Nanobody substitutions against interleukin-36 alpha

A phenylalanine sat on one strand of the target, interleukin-36 alpha, offering an aromatic surface in a site that also held a methionine, two asparagines and several charged residues.

Target sequence: MNKEKELRAASPSLRHVQDLSSRVWILQNNILTAVPRKEQTVPVTITLLPCQYLDTLETNRGDPTYMGVQRPMSCLFCTKDGEQPVLQLGEGNIMEMYNKKEPVKASLFYHKKSGTTSTFESAAFPGWFIAVCSKGSCPLILTQELGEIFITDFEMIVVH

Starting nanobody: QLQLVESGGGLVQPGGSLRLSCEASGFTFSLFVMGWYRQAPGKQRELVAFILYLGTANYADSVKGRFTISRDNAKNTVYLQMNSLRPEDTAIYYCAKLSLVDFDNLIPRADYWGKGTPVTVSS

Structure prediction before any mutation:
């Protein structure tokens, strides 16, 4: 058991992400954006790695997970702009975060499955979820406001 | 290949203003933290300001309220607007490409910096 953990032979899971209105996550000018799916739409490949070190995390909120983009290699993380938590996408390797001996909470999201959908709650800012607008195209954001204005429920589609 | 080209330095009187520019090439600009360092004669080079990917800025205490960092990801350019300049702001100003080494505390490390642009604040 301990030897397998010490070898750290994990690789990221690969997913395309969409909401229940079939808007897909794409990378547009290096901004994660939800757009209506069309024939020419190229979904972004999201990378996922579960955190190995759970002692300081609230796992009842979901599975603590690092999230990134495959191309170009980048990571999602949460910071404050003033007092407002914001979602960032920047250069970074989620495998390096996975291999650290303690959680990188800014880059962790509680992944909670509910039926066919998932939510992603910031570990650094509890109560703040990855969200998109309910209509049209928009960047991914963080929100505390759950309801008709923002969508926080997403489908994860395995990329083989 | 990787290049950072600073401009906009010069001689200015106390209370004056300057705008520094830095044009970047050879990397995906929008995915990196960008910043400005300065080094006065006989002093250690110090971080003045840095700016995250979508524009959240951080400043040294000595320049807060007087300096504004901004970026234009479409032009691969970072700017430093310096207002209310003081003689102690006299230094060579260096543009830098940065990586975060601590995402929780937003601690950057300079990966590369340019040759610098001199700024002199004097009567």
């Amino acid at each position: 058991m301990n030897k397998e953990k010490e070898l750290r032979a994990a690789s990221p899971s690969l997913r395309h992400v969409q909401d229940l209105s079939s808007r897909v996550w794409i990378l547009q000018n290096n901004i994660l954006t939800a757009v209506p799916r069309k024939e020419q739409t190229v979904p972004v490949t999201i990378t996922l790695l579960p955190c190995q070190y759970l002692d300081t995390l609230e796992t009842n909120r979901g599975d603590p997970t690092y999230m990134g983009v495959q191309r170009p290699m980048s990571c999602l993380f949460c910071t404050k702009d003033g007092e407002q938590p914001v979602l960032q996408l920047g250069e970074g390797n989620i495998m390096e975060m996975y291999n650290k001996k303690e959680p990188v909470k800014a880059s962790l999201f509680y992944h909670k499955k509910s039926g066919t959908t998932s939510t992603f709650e910031s570990a650094a800012f509890p109560g703040w979820f990855i969200a998109v607008c309910s209509k049209g195209s928009c960047p991914l954001i963080l929100t505390q406001e759950l309801g008709e204005i923002f969508i926080t429920d997403f489908e994860m589609i395995v990329v083989h | 290949q990787l290049q950072l080209v600073e401009s906009g330095g010069g001689l200015v009187q106390p209370g004056g203003s300057l705008r520094l520019s830095c044009e970047a090439s050879g990397f995906t600009f929008s995915l990196f933290v960008m910043g400005w360092y300065r080094q006065a004669p006989g002093k250690q080079r110090e971080l003045v300001a840095f700016i995250l990917y979508l524009g959240t800025a951080n400043y040294a205490d000595s320049v807060k309220g007087r300096f504004t960092i901004s970026r234009d990801n479409a032009k691969n350019t970072v700017y430093l607007q310096m207002n209310s300049l003081r003689p102690e702001d006299t230094a060579i100003y260096y543009c830098a490409k940065l990586s975060l080494v601590d995402f929780d505390n937003l601690i950057p490390r300079a990966d590369y910096w340019g040759k610098g642009t001199p700024v002199t604040v004097s009567s």

All structures and effects on binding here came from computational prediction, and none was measured in a laboratory. Residues are numbered sequentially along each chain, without an antibody scheme. Each mutant was made from the best nanobody so far, called the template.

Mutant 1 changed serine 99 to lysine in CDR3, where the serine had grazed target Glu91. The predicted verdict was strongly detrimental. The model could not place the binder reliably, so a nearby acid was apparently not enough to make lysine useful.

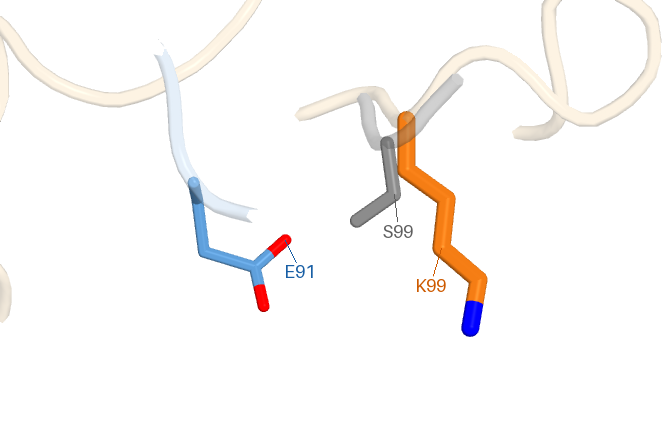
Serine 99 to lysine is overlaid on the template's pose near target Glu91, with the old side chain gray, the new one orange and the target blue. Here and below, any dashes link polar atoms that lie close in one sampled model; some don't hold up in repeat predictions, and the text doesn't count them.

Mutant 2 combined phenylalanine 32 to leucine, in CDR1, with serine 99 to lysine. Phe32 had rested against target Glu91, which Ser99 only brushed. The binder's modelled hold was much weaker. No dependable pose emerged, and since the lysine alone had done similar damage, the leucine could not be judged.

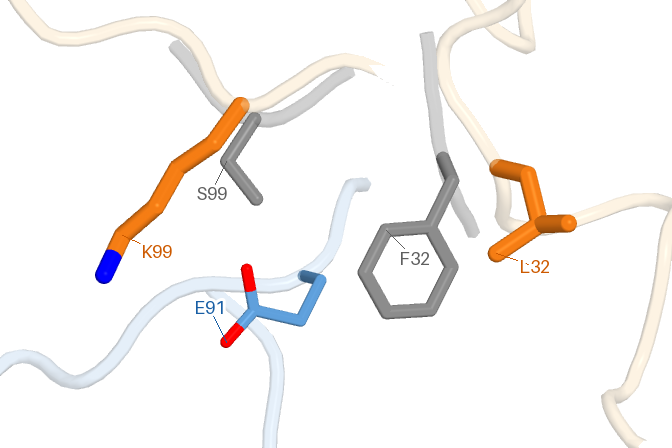
Serine 99 to lysine and phenylalanine 32 to leucine are overlaid on the template's pose beside target Glu91.

Mutant 3 changed phenylalanine 32 to arginine and, in CDR3, aspartate 104 to phenylalanine. Phe32 had touched target Glu91, while Asp104 had leaned on target Val104 and hydrogen-bonded to the backbone of Lys105 and Ala106. Following these substitutions, predicted binding was sharply reduced, and the pose was uncertain. A phenyl ring cannot replace those hydrogen bonds, although either change could have been responsible.

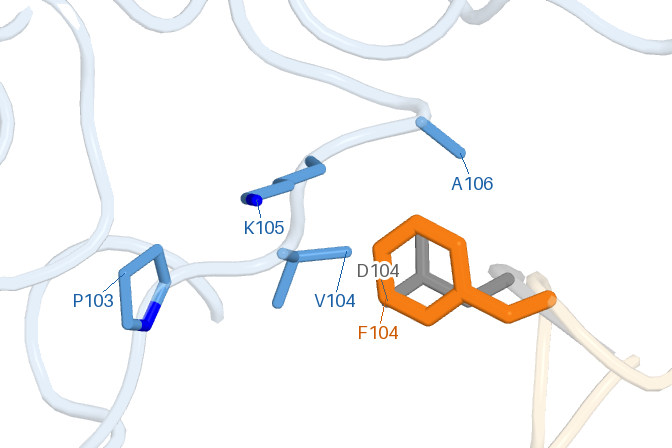
Aspartate 104 to phenylalanine is overlaid on the template's pose by target Val104, Lys105 and Ala106.

Mutant 4 changed threonine 28 to valine in CDR1 and tyrosine 53 to tryptophan in CDR2. Thr28 had skimmed target Asn30, and Tyr53 had covered target Phe77, Gln88 and Gly90. The result was a large loss of predicted affinity, with no reliable placement. The bigger ring may have fitted poorly, but neither substitution was tested alone.

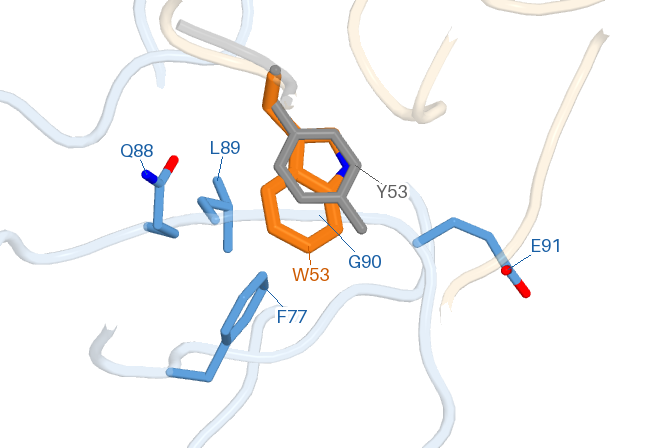
Tyrosine 53 to tryptophan is overlaid on the template's pose near target Phe77, Gln88 and Gly90.

Mutant 5 changed leucine 31 to isoleucine in CDR1. The leucine had contacted target Pro72, Gly90 and Glu91, sharing a backbone-to-backbone hydrogen bond with Glu91. The model judged this highly detrimental and found no convincing pose. Isoleucine branches closer to the backbone, which may have disturbed that close approach.

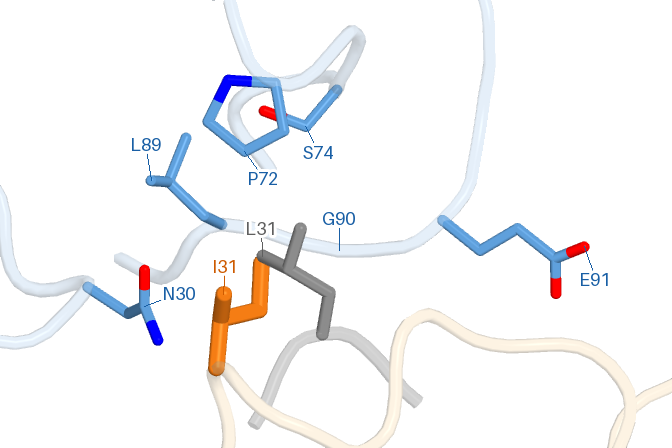
Leucine 31 to isoleucine is shown with target Pro72, Gly90 and Glu91.

Mutant 6 paired phenylalanine 29 to glutamate, in CDR1, with serine 99 to lysine. Phe29 had made no consistent target contact, and Ser99 had just reached target Glu91. The binder's predicted hold was stronger, and this became the template.

Glu29 only brushed target Pro72, as Lys99 did Glu91, but contacts moved elsewhere. Binder Leu52 picked up target Phe77 and Gln88, Tyr53 left target Phe77 and Gly90 for Asn30, and Phe32 lost target Glu91. Comparison with mutant 1 showed that the change at 29 made the difference when lysine was present, perhaps by letting the loops settle differently.

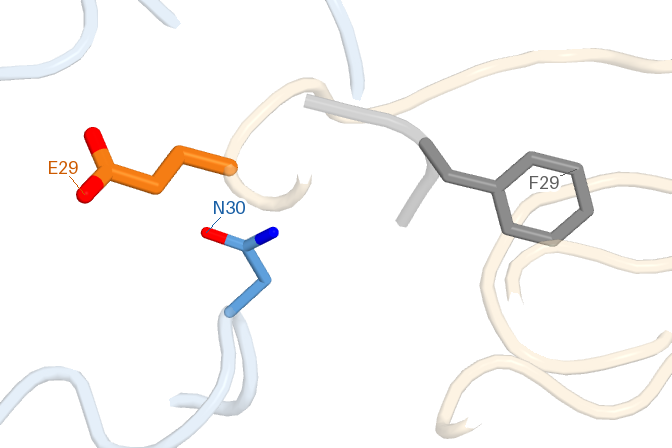
Phenylalanine 29 to glutamate is shown near target Asn30, with the old binder overlaid on the new pose.

Mutant 7 changed phenylalanine 103 to tryptophan in CDR3, where the ring had sat against target Cys75, Phe77 and Met97. Following the substitution, computed binding was essentially unaltered, and the template stayed. Tryptophan kept those partners and also reached target Gly90, Glu91, Gly92 and Val104. The patch seemed to have room for a larger ring without rewarding it.

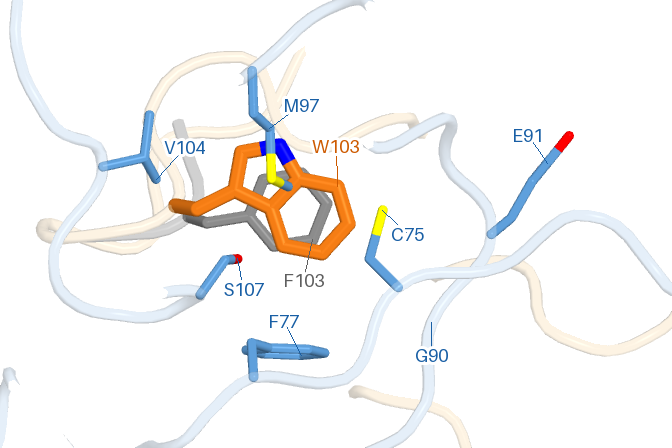
Phenylalanine 103 to tryptophan is shown among target Cys75, Phe77, Met97 and Val104.

Mutant 8 changed aspartate 104 to tryptophan, replacing the side chain that had bonded to the target backbone at Lys105 and Ala106. Predicted affinity suffered a large loss, and the binder had no trustworthy placement. This single substitution suggested that a small hydrogen-bond acceptor suited that helical stretch much better than a bulky ring, consistent with mutant 3.

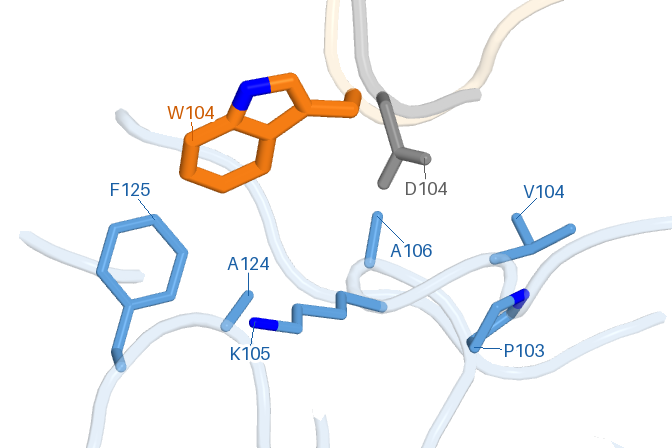
Aspartate 104 to tryptophan is shown with target Val104, Lys105 and Ala106.

Mutant 9 combined leucine 31 to isoleucine with leucine 54 to histidine in CDR2. In this template, Leu31 had touched target Asn30, Leu89 and Gly90, and Leu54 had touched target Gln88. The computed verdict was beneficial, and both were carried forward.

His54 contacted target Ile31 and Gln88, with a backbone hydrogen bond to the latter. The binder's own Ile31 only grazed target Asn30, while Ser30 settled against that asparagine and Phe32 gained target Leu89 and Gly90. Neither substitution could take sole credit, but the rearranged interface may have tolerated isoleucine better than the original had.

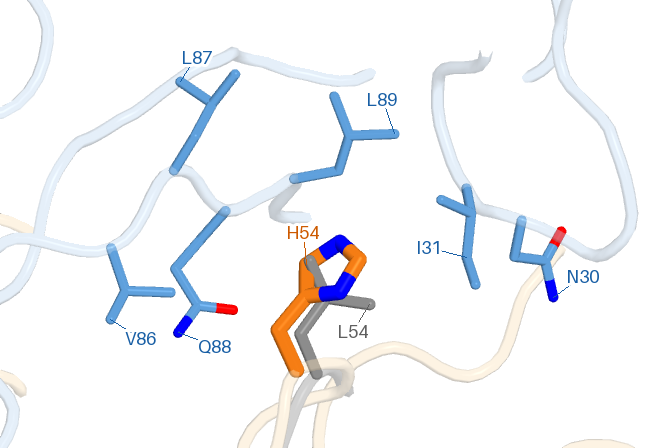
Leucine 54 to histidine is shown beside target Ile31 and Gln88.

Mutant 10 changed phenylalanine 32 to leucine. By then the ring lay against target Asn30, Ser74, Leu89, Gly90 and Glu91. The binder's expected hold was stronger, making this the template. Leucine kept all those partners except Ser74, while binder Glu29 settled onto target Pro72 and Ser30 lost its packing against Asn30. A smaller, still hydrophobic side chain probably fitted this surface more comfortably, a benefit not seen in the background of mutant 2.

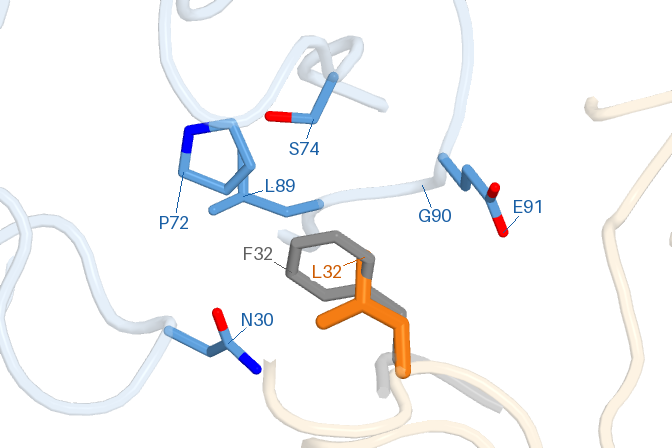
Phenylalanine 32 to leucine is shown with target Asn30, Ser74, Leu89, Gly90 and Glu91.

Mutant 11 changed leucine 52 to phenylalanine and histidine 54 to isoleucine. Both CDR2 residues had touched target Gln88, and Leu52 had also met Phe77. Following the pair, modelled binding was about the same, so the template was kept. Those contacts survived, Ile54 added target Val86, and binder Thr56 reached target Asp81. However, a salt bridge between binder Lys99 and target Glu96 disappeared, possibly offsetting the extra packing.

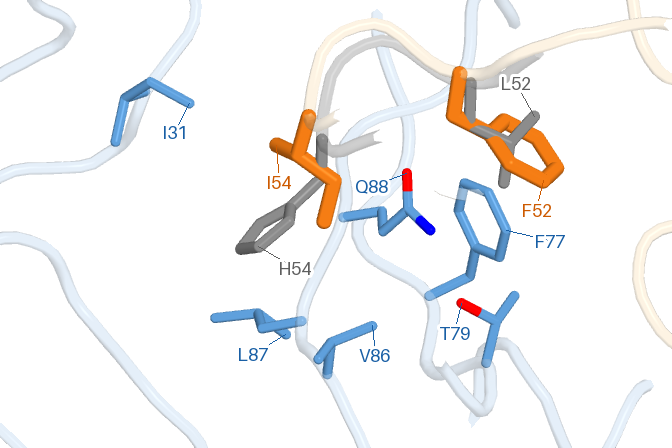
Histidine 54 to isoleucine and leucine 52 to phenylalanine are shown near target Phe77, Val86 and Gln88.

Mutant 12 changed leucine 100 to arginine in CDR3, where leucine had rested on target Phe77. This brought a large loss of predicted affinity and left the pose unresolved. The likely cost was putting a long, charged side chain where a compact hydrophobic one had covered the ring.

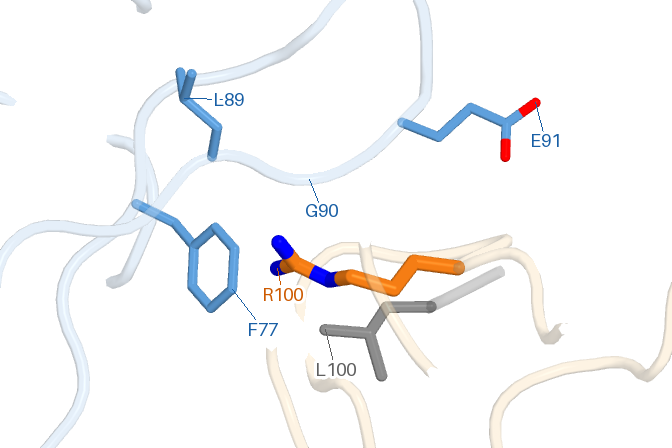
Leucine 100 to arginine is overlaid on the template's pose near target Phe77.

Mutant 13 changed serine 30 to glycine and tyrosine 53 to glutamate. Ser30 had hydrogen-bonded to target Asn30, while Tyr53 had lain along target Asn29, Asn30 and Ile31, bonding to the Asn29 backbone. The prediction rated the pair detrimental. Gly30 hardly reached Asn30, and Glu53 contacted target Ile31 and Leu89, bonding to the Leu89 backbone. Binder Val101 also lost its backbone hydrogen bond to target Lys100. Poorer coverage of the asparagines was a plausible cause, though the two effects were not separated.

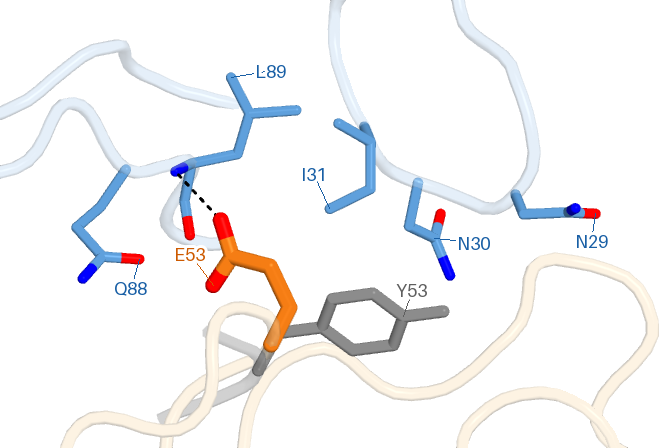
Tyrosine 53 to glutamate is shown with target Asn29, Asn30, Ile31 and Leu89.

Mutant 14 changed leucine 106 to isoleucine in CDR3, where leucine had lightly touched target Phe77 and Thr79. The binder's computed hold was far weaker. Isoleucine pressed against Phe77, but the pose shifted, and binder Leu32, Lys99 and Val101 lost their respective links to target Leu89, Glu96 and Lys100. Leucine's shape may therefore have helped position the loop.

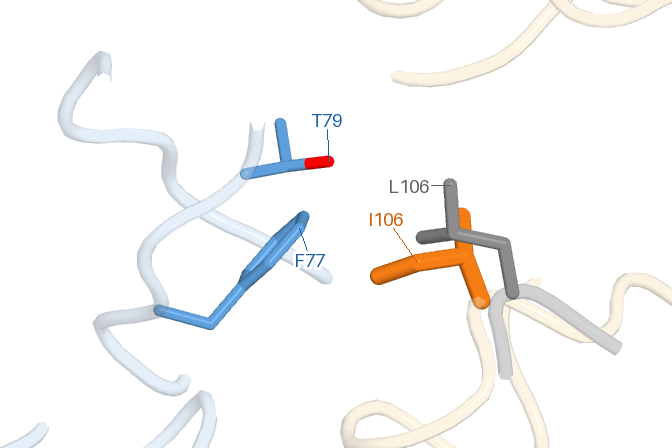
Leucine 106 to isoleucine is shown beside target Phe77 and Thr79.

Mutant 15 changed leucine 32 to glutamine. The leucine had contacted target Asn30, Leu89, Gly90 and Glu91. Following this substitution, predicted binding was reduced. Glutamine retained only Leu89, suggesting that a polar amide nestled less well here than a branched hydrocarbon of similar size.

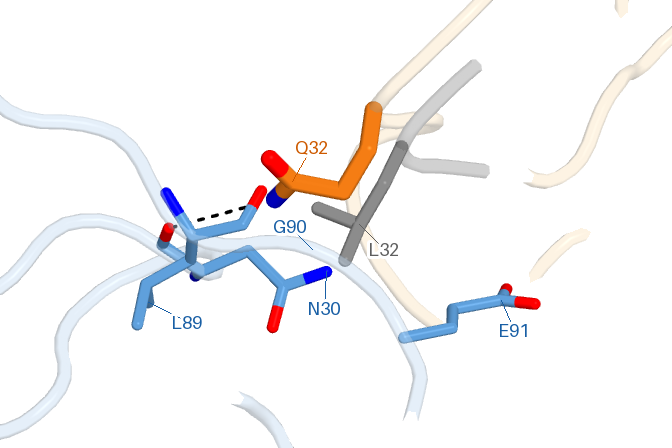
Leucine 32 to glutamine is shown with target Asn30, Leu89, Gly90 and Glu91.

Mutant 16 changed leucine 52 to phenylalanine and phenylalanine 103 to leucine. Leu52 had touched target Phe77 and Gln88, and Phe103 had covered target Cys75, Phe77, Gly90 and Met97. The outcome was a steep loss of predicted affinity. Phe52 kept both partners, whereas Leu103 gave up Cys75 and Gly90 and gained target Val104. Binder Tyr53 lost its bond to target Asn29, and His54 its packing on Gln88. Since mutant 11 had tolerated Phe52, losing the ring at 103 was the likelier, though unproven, cause.

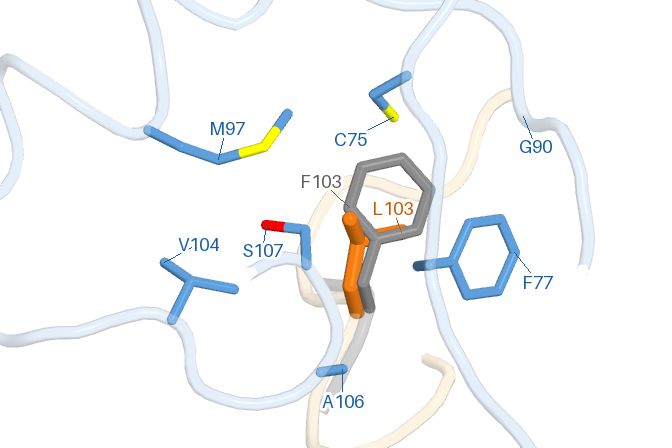
Phenylalanine 103 to leucine is shown among target Cys75, Phe77, Gly90, Met97 and Val104.

Mutant 17 changed lysine 99 to arginine and phenylalanine 103 to tyrosine. Lys99 had touched target Glu91 and formed a salt bridge with Glu96, while Phe103 had occupied the patch around target Phe77. The modelled verdict was strongly detrimental. Arginine kept the bridge but lost the Glu91 contact, and tyrosine kept the ring's partners while adding a hydrogen bond to the Glu91 backbone. These contacts did not explain so large a drop.

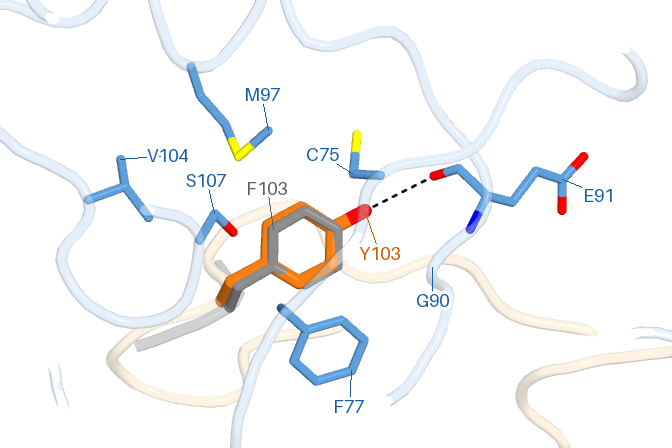
Phenylalanine 103 to tyrosine is shown with target Cys75, Phe77, Glu91 and Met97.

The best design overall was mutant 10, predicted to bind far better than the start. It carried phenylalanine 29 to glutamate, leucine 31 to isoleucine, phenylalanine 32 to leucine, leucine 54 to histidine and serine 99 to lysine, and its interface was modelled with confidence.

Final nanobody: QLQLVESGGGLVQPGGSLRLSCEASGFTESILVMGWYRQAPGKQRELVAFILYHGTANYADSVKGRFTISRDNAKNTVYLQMNSLRPEDTAIYYCAKLKLVDFDNLIPRADYWGKGTPVTVSS

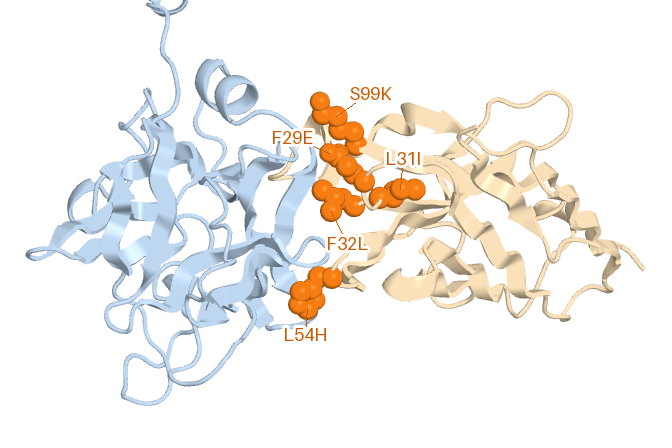
The final complex is shown with the target pale blue, the binder pale orange and the side chains that differ from the start as orange spheres.

Taken together, the predictions favored hydrophobic cover for target Phe77, supplied by binder Leu52, Leu100 and a phenylalanine or tryptophan at 103. They also favored leucine at 32 against target Leu89 and Gly90, once Glu29 and the other retained changes were present. Polar contacts surrounded this core: binder Ser30 and Tyr53 met the target asparagines, His54 and Thr56 met Gln88, and Asp104 bonded to the backbone of Lys105 and Ala106. Binder Lys97 and Lys99 paired with target Glu91 and Glu96, although Lys99 fared well only alongside Glu29.

The predictions disfavored arginine at binder position 100, a bulky ring at 104, glutamine at 32 and even the modest switch to isoleucine at 106. They favored keeping the hydrophobic core and its polar anchors engaged together over simply adding contacts.